Mutations in a minibinder against a DUF1476 domain-containing protein

The binder covered a surface formed mainly by two helices and an adjoining loop of a DUF1476 domain-containing protein from Alphaproteobacteria, where hydrophobic side chains lay among charged ones. All structures and outcomes here were computed by structure prediction, and binding was never measured.

Target sequence: MSEFDKRERAAEKKFELDQQLEFKTQARRAKLVGRWAAGLMGLADDAAEDYAKSVVIADLEEAGVEDLFKKIRSDLDLHSVTLSDHQIRTKMDECLSEARSQIAAGS

Starting binder, 84 residues: MLSERDERVIEAYIALLRRAFAVLRRIRRREGDDEPVFVPLFGMFYEVRKRPRRAGLAHILPELIRRMKEEVREFFAEEDAARQ

Here is the predicted structure of the unmutated complex.
């Protein structure tokens, strides 16, 4: 096997591992966002965890962040929680960073 | 807007997703948590968005994704009810 072939296989393996990490990150981010929003809506304990699960399910629909944003926007509006779109998107970015940090630490 | 052929393709994808549920139930039971179940689900939705588009079937994606999400919601609802 040539050095070129060895490099190509290593790149393919790294791409696969990076993709699995991305899926874990997406699931973790959605859960963290859901827990945050649950707190704003006054949900606790099992209700908050059930809500966070519904947020992760909603995040499955489209690539990117728009399913997550739309779900959160709609639910906060229904619960009369006043936040701007900018505040929601900023929190989503913070949760992405936190998700990456948690996964890197092995949690 | 969807042809009978389009419907059969969607149904085939749904059948594959439903077959995966047995594996997902075992993962959930073993791990005691939902997050390990979501990782393969994200992978399946990722692949589903790629494959029909590459085959020139991008027009079925909105309905396919909607039905797959409904199947996933039903999966979790059935599992939660079974634990009560």
């Amino acid at each position: 096997m040539s050095e070129f072939d060895k490099r190509e296989r290593a790149a393919e393996k790294k791409f696969e591992l990076d993709q699995q990490l991305e899926f874990k990150t997406q699931a973790r981010r959605a859960k963290l966002v859901g827990r945050w929003a649950a707190g704003l809506m006054g949900l606790a304990d099992d209700a908050a965890e059930d809500y966070a699960k519904s947020v992760v399910i909603a995040d499955l629909e489209e690539a990117g962040v728009e399913d997550l944003f739309k779900k959160i926007r709609s639910d906060l509006d229904l619960h009369s929680v006043t936040l701007s779109d900018h505040q929601i998107r900023t929190k989503m970015d913070e949760c992405l960073s936190e998700a990456r940090s948690q996964i890197a630490a092995g949690s | 807007m969807l042809s009978e052929r389009d419907e059969r393709v969607i149904e085939a994808y749904i059948a594959l997703l439903r077959r995966a549920f047995a594996v997902l139930r075992r993962i959930r039971r073993r791990e005691g948590d939902d997050e390990p179940v979501f990782v393969p689900l994200f992978g399946m939705f990722y692949e589903v968005r790629k494959r029909p588009r590459r085959a020139g079937l991008a027009h079925i994606l909105p309905e396919l994704i909607r039905r797959m999400k409904e199947e996933v919601r039903e999966f979790f609802a059935e599992e939660d009810a079974a634990r009560q």

The binder's second helix lay across target F23, V56, I57 and L60, with its third helix alongside. Each mutant was made from the best design so far and ranked against it.

R49H, in the second helix, ranked higher and was carried forward. The arginine had hydrogen-bonded to the backbone of target L60 and touched E62. Histidine lay against target E61 and E62 and bonded to the E62 backbone, while binder R53 gained a salt bridge to E62. The compact ring probably fitted this loop better.

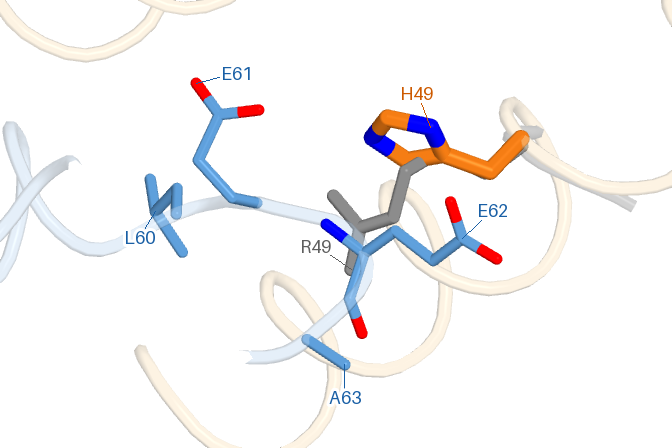
R49H beside target L60, E61 and E62, with the old side chain gray, the new one orange and target residues blue. Here and below, any dashes link polar atoms that lie close in one sampled model; only those that persist from model to model count as bonds in the text.

Together, F42R, F45M and K69M left the ranking about the same and were not kept. Arginine at 42 gave up target A27 and V56 but bonded to Q26 and formed a salt bridge with D59. M45 still touched target L60, while M69, in the third helix, traded polar links to target A58 and D67 for contact with I57 and E61. Gains and losses may have cancelled.

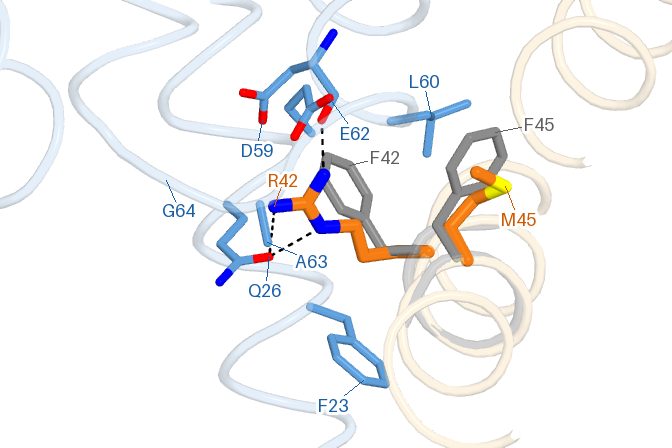
F42R and F45M with target F23, Q26, D59 and L60.

F42Y alone also ranked level and was set aside. Tyrosine kept the phenylalanine's contacts with target F23, Q26, A27, V56, D59 and L60, and its hydroxyl bonded to D59. That bond may only have repaid the cost of taking both groups out of water.

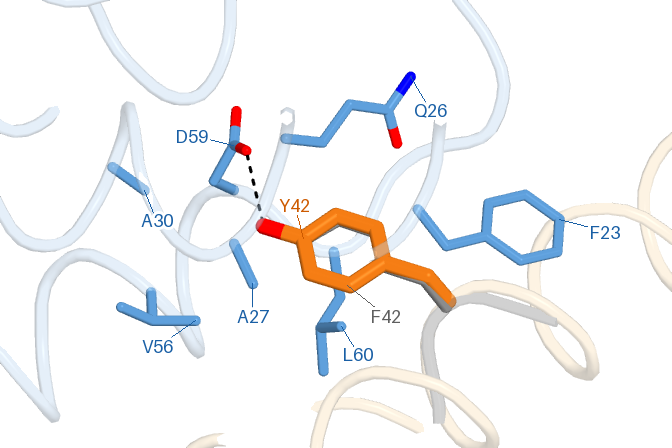
F42Y among target F23, Q26, A27, V56, D59 and L60.

The mutant combining E35Y, R53N and K69Y ranked far lower, and could not be placed reliably on the target. It removed the charges behind salt bridges from binder E35 to target R28 and K31, binder R53 to target E62, and binder K69 to target D67. Their loss was a plausible cause, although no single mutation could be blamed.

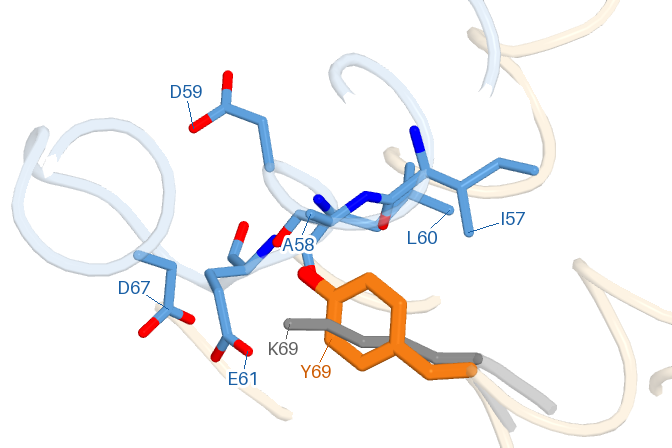
K69Y laid onto the earlier design's pose, near target A58, L60 and D67.

A22P, F42Y and Y46K together ranked higher, giving a new best design so far. Position 22, in the first helix, made no lasting target contact before or after. Y42 again bonded to target D59, and K46 touched F23 as the tyrosine had. Elsewhere, binder V39 gained contact with target F23, and binder L41 with L60. Since F42Y alone had been neutral, the gain presumably required at least one of the other mutations.

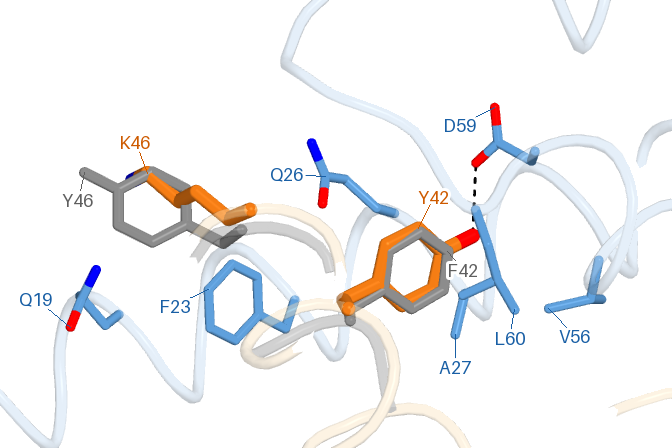
F42Y and Y46K with target Q19, F23, V56, D59 and L60.

K50Q made little difference to the ranking and was dropped. Neither side chain at this second-helix position engaged the target consistently.

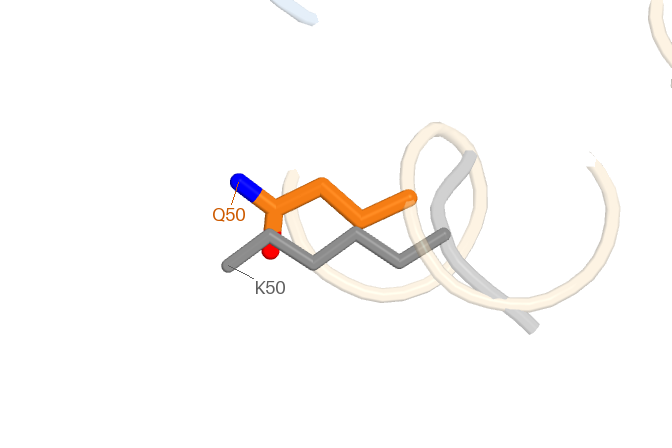
K50Q, with no target residue close enough to be drawn.

With D34P, the design ranked far lower and its placement became uncertain. The aspartate, in the loop before the second helix, had rested against target K53 and formed a salt bridge with it. Proline removed that charge and restricted the backbone, and either effect could have unsettled the interface.

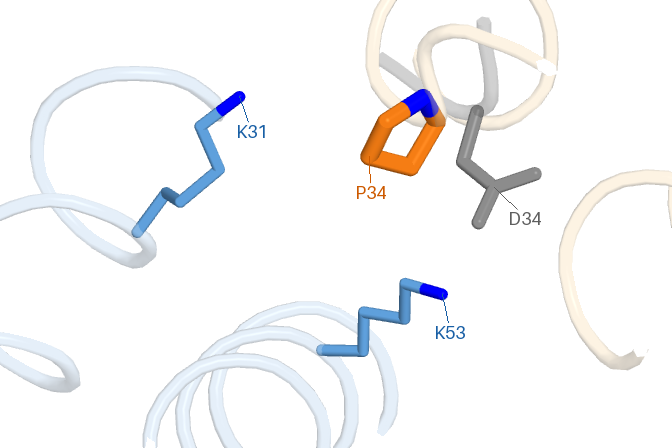
D34P near target K31 and K53.

The combination of L41I, K46Y and R73V ranked lower. The new side chains still touched target L60, F23 and I57, respectively, so their own contacts did not explain the decline. Elsewhere, binder H49 lost a hydrogen bond to target E62, and binder D34 and K69 lost close contact with K53 and A58, suggesting a shift in fit.

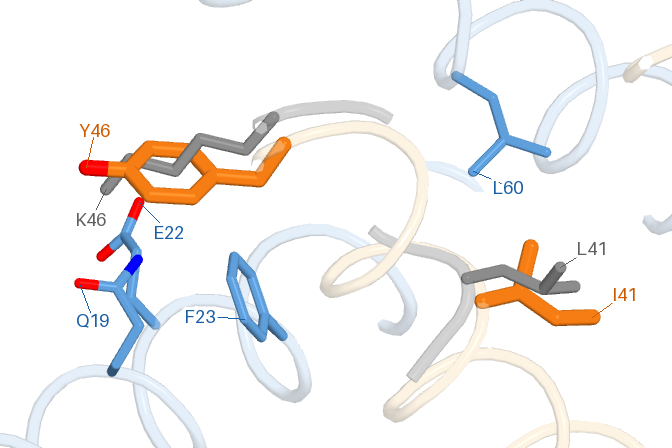
K46Y and L41I with target Q19, E22, F23 and L60.

V39W ranked far lower. Valine, in the second helix, had sat against target F23 and K24, and tryptophan additionally reached Q20. However, binder D34 no longer rested against target K53, and H49 lost a hydrogen bond to E62. The bulky ring probably displaced the helix.

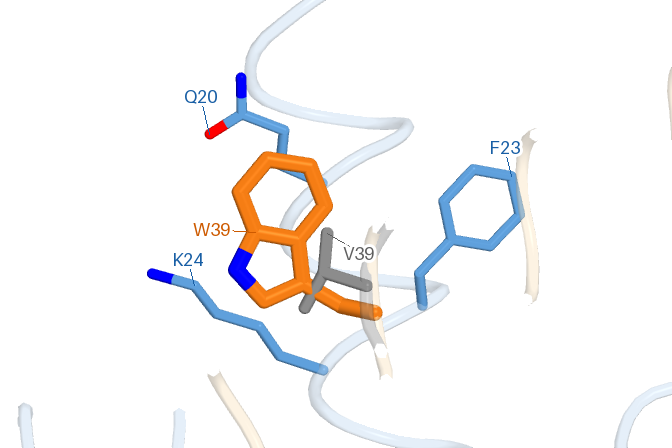
V39W against target Q20, F23 and K24.

A large fall in rank followed F38M. The neighbouring phenylalanine had spanned target K53, V56, I57 and L60, whereas methionine reached only V56 and L60. Binder L41 and Y42 also lost contact with target L60 and V56, respectively. A flexible chain apparently could not fill this hydrophobic patch as the broad ring had.

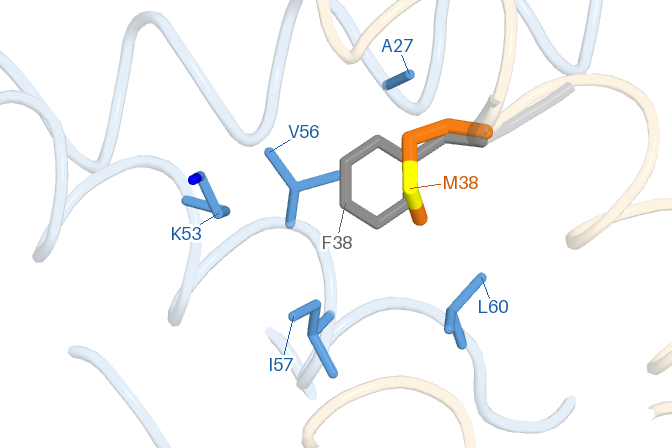
F38M with target K53, V56, I57 and L60.

E35I, F38H and R73Q together ranked far lower, with no dependable model of the complex. Isoleucine could not keep the glutamate's salt bridges to target R28 and K31, histidine made the ring at 38 smaller and more polar, and glutamine replaced an arginine that had touched target I57. Given F38M, position 38 was a likely contributor, but it was not isolated.

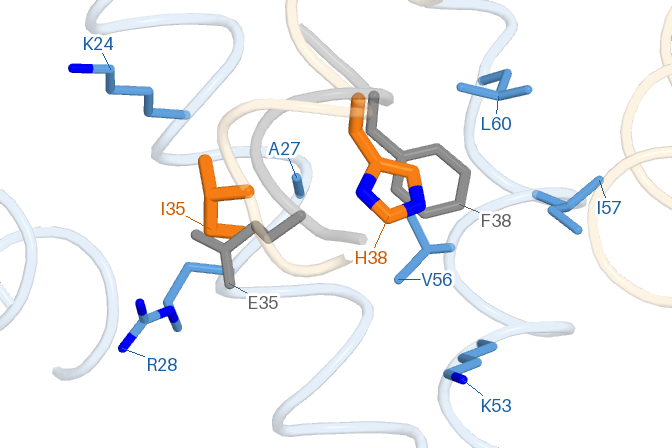
E35I and F38H with target K24, R28, K53, V56, I57 and L60.

The mutant carrying R28Y, K46H and R73A ranked higher and became the best design so far. Binder R28, in the first helix, had held a positive charge near target K53, and tyrosine replaced that likely repulsion with a hydrogen bond. H46 stayed against target F23 and added a hydrogen bond to Q19, while A73 only grazed I57. Binder D34 switched its salt bridge from target K53 to K31, and binder E35 let go of K31 and settled against K24. Both new hydrogen bonds may have helped, but the credit could not be divided.

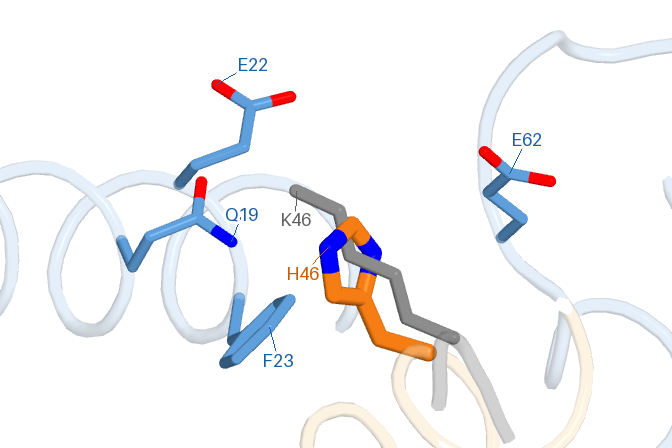
K46H with target Q19, E22, F23 and E62.

Introducing E35T, V39Q and F76H ranked far lower and left the binder's position unresolved. Threonine removed the salt bridge to target R28. Polar side chains also replaced the valine against target F23 and K24 and the third-helix phenylalanine against K53. Lost charge pairing and poorer hydrophobic contact could both have contributed.

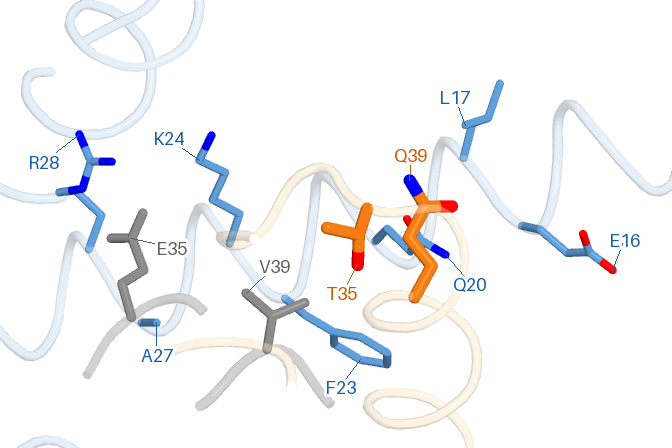
V39Q and E35T laid onto the earlier design's pose, near target F23, K24 and R28.

M1S ranked about the same and was not retained. The binder's first residue made no persistent target contact in either form.

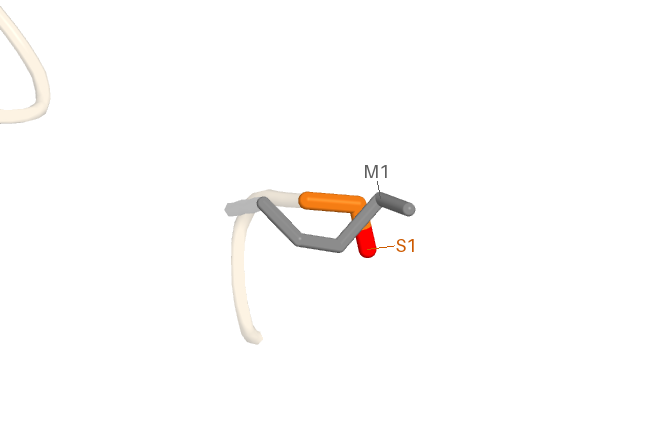
M1S, with no target residue near enough to be shown.

The ranking likewise held with Y13G, V48I and A58P, which were not adopted. These positions, one in each binder helix, had no stable target contacts before or after. Binder H49 lost its bond to the backbone of target E62, suggesting that this bond alone was not decisive.

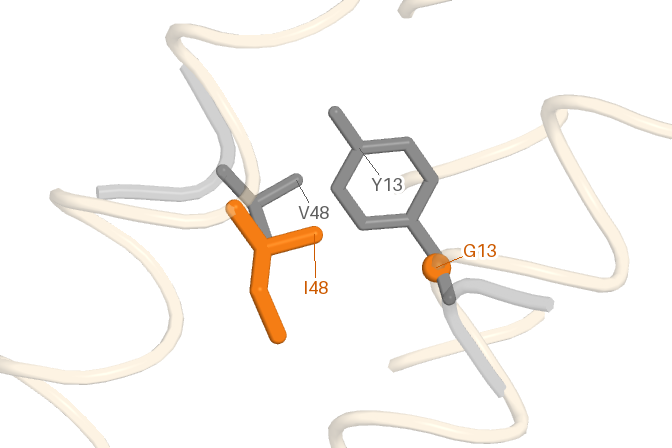
Y13G and V48I, with no target residue within drawing range.

L41F, F45I and D80S ranked lower as a set. Positions 41 and 45 both still touched target L60, but binder F38 no longer did. Serine at 80, in the third helix, gave up a salt bridge to target K53, although it also removed a negative charge near target D50. Binder H49 and R53 lost their polar links to target E62. Rearrangement around L60 and the lost salt bridges were both possible causes.

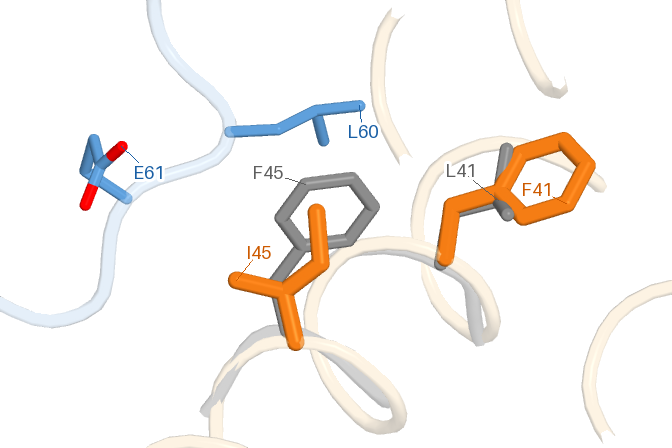
F45I and L41F beside target L60 and E61.

F38L, G43P and I65Q together ranked far lower. Leucine kept target V56, I57 and L60 but lost K53, and binder Y42 lost V56, both as with F38M. P43 pressed more closely against target F23 than glycine had, though proline may have strained the second helix. Q65 touched target E61, where isoleucine had only brushed L60. The result fitted a preference for phenylalanine at 38 without isolating it.

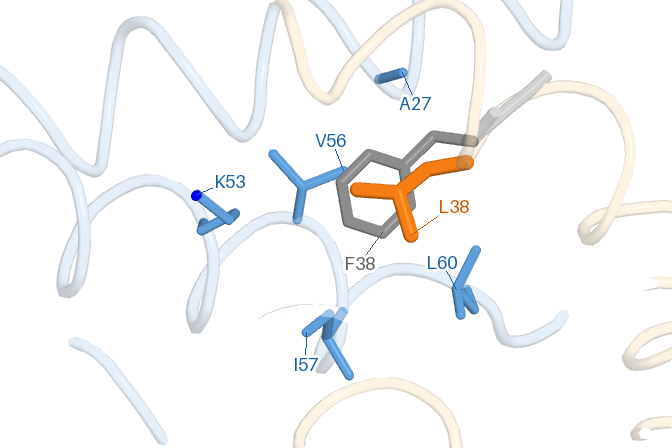
F38L with target A27, K53, V56, I57 and L60.

The best design overall carried A22P, R28Y, F42Y, Y46H, R49H and R73A. It ranked far higher than the start, and its interface was predicted with confidence.

Final binder: MLSERDERVIEAYIALLRRAFPVLRRIYRREGDDEPVFVPLYGMFHEVHKRPRRAGLAHILPELIRRMKEEVAEFFAEEDAARQ

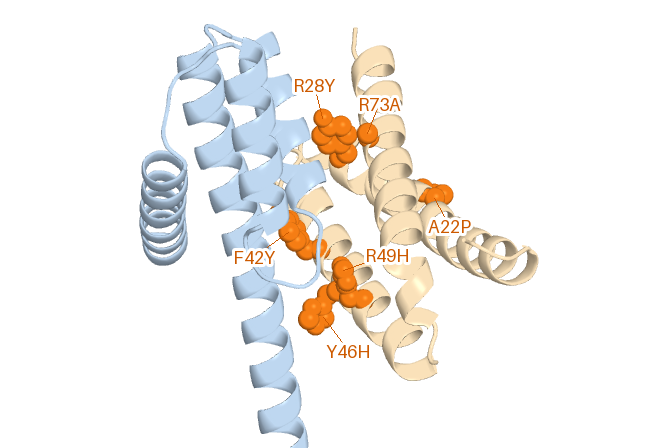
The final complex, with the target pale blue, the binder pale orange and side chains that differ from the start as orange spheres.

The predictions favored a hydrophobic centre on the binder's second helix: phenylalanine at 38 over target K53, V56, I57 and L60, a small valine at 39 against F23 and K24, and tyrosine or phenylalanine at 42 between F23 and L60. Binder L41, F45 and V72 completed the cover of target L60. Histidine at 49 suited the target's E61 and E62 loop. Tyrosine at 28 and histidine at 46, bonded to target K53 and Q19, were supported only in combination.

Around this centre, the favored design kept complementary charges, with binder D34, E35 and D80 facing target K31, R28 and K53, and binder R53 and K69 facing target E62 and D67. The predictions argued most directly against methionine at 38, tryptophan at 39 and proline at 34. Removing the acid at 35 also appeared risky, since every mutant lacking it ranked far lower, although each carried other mutations.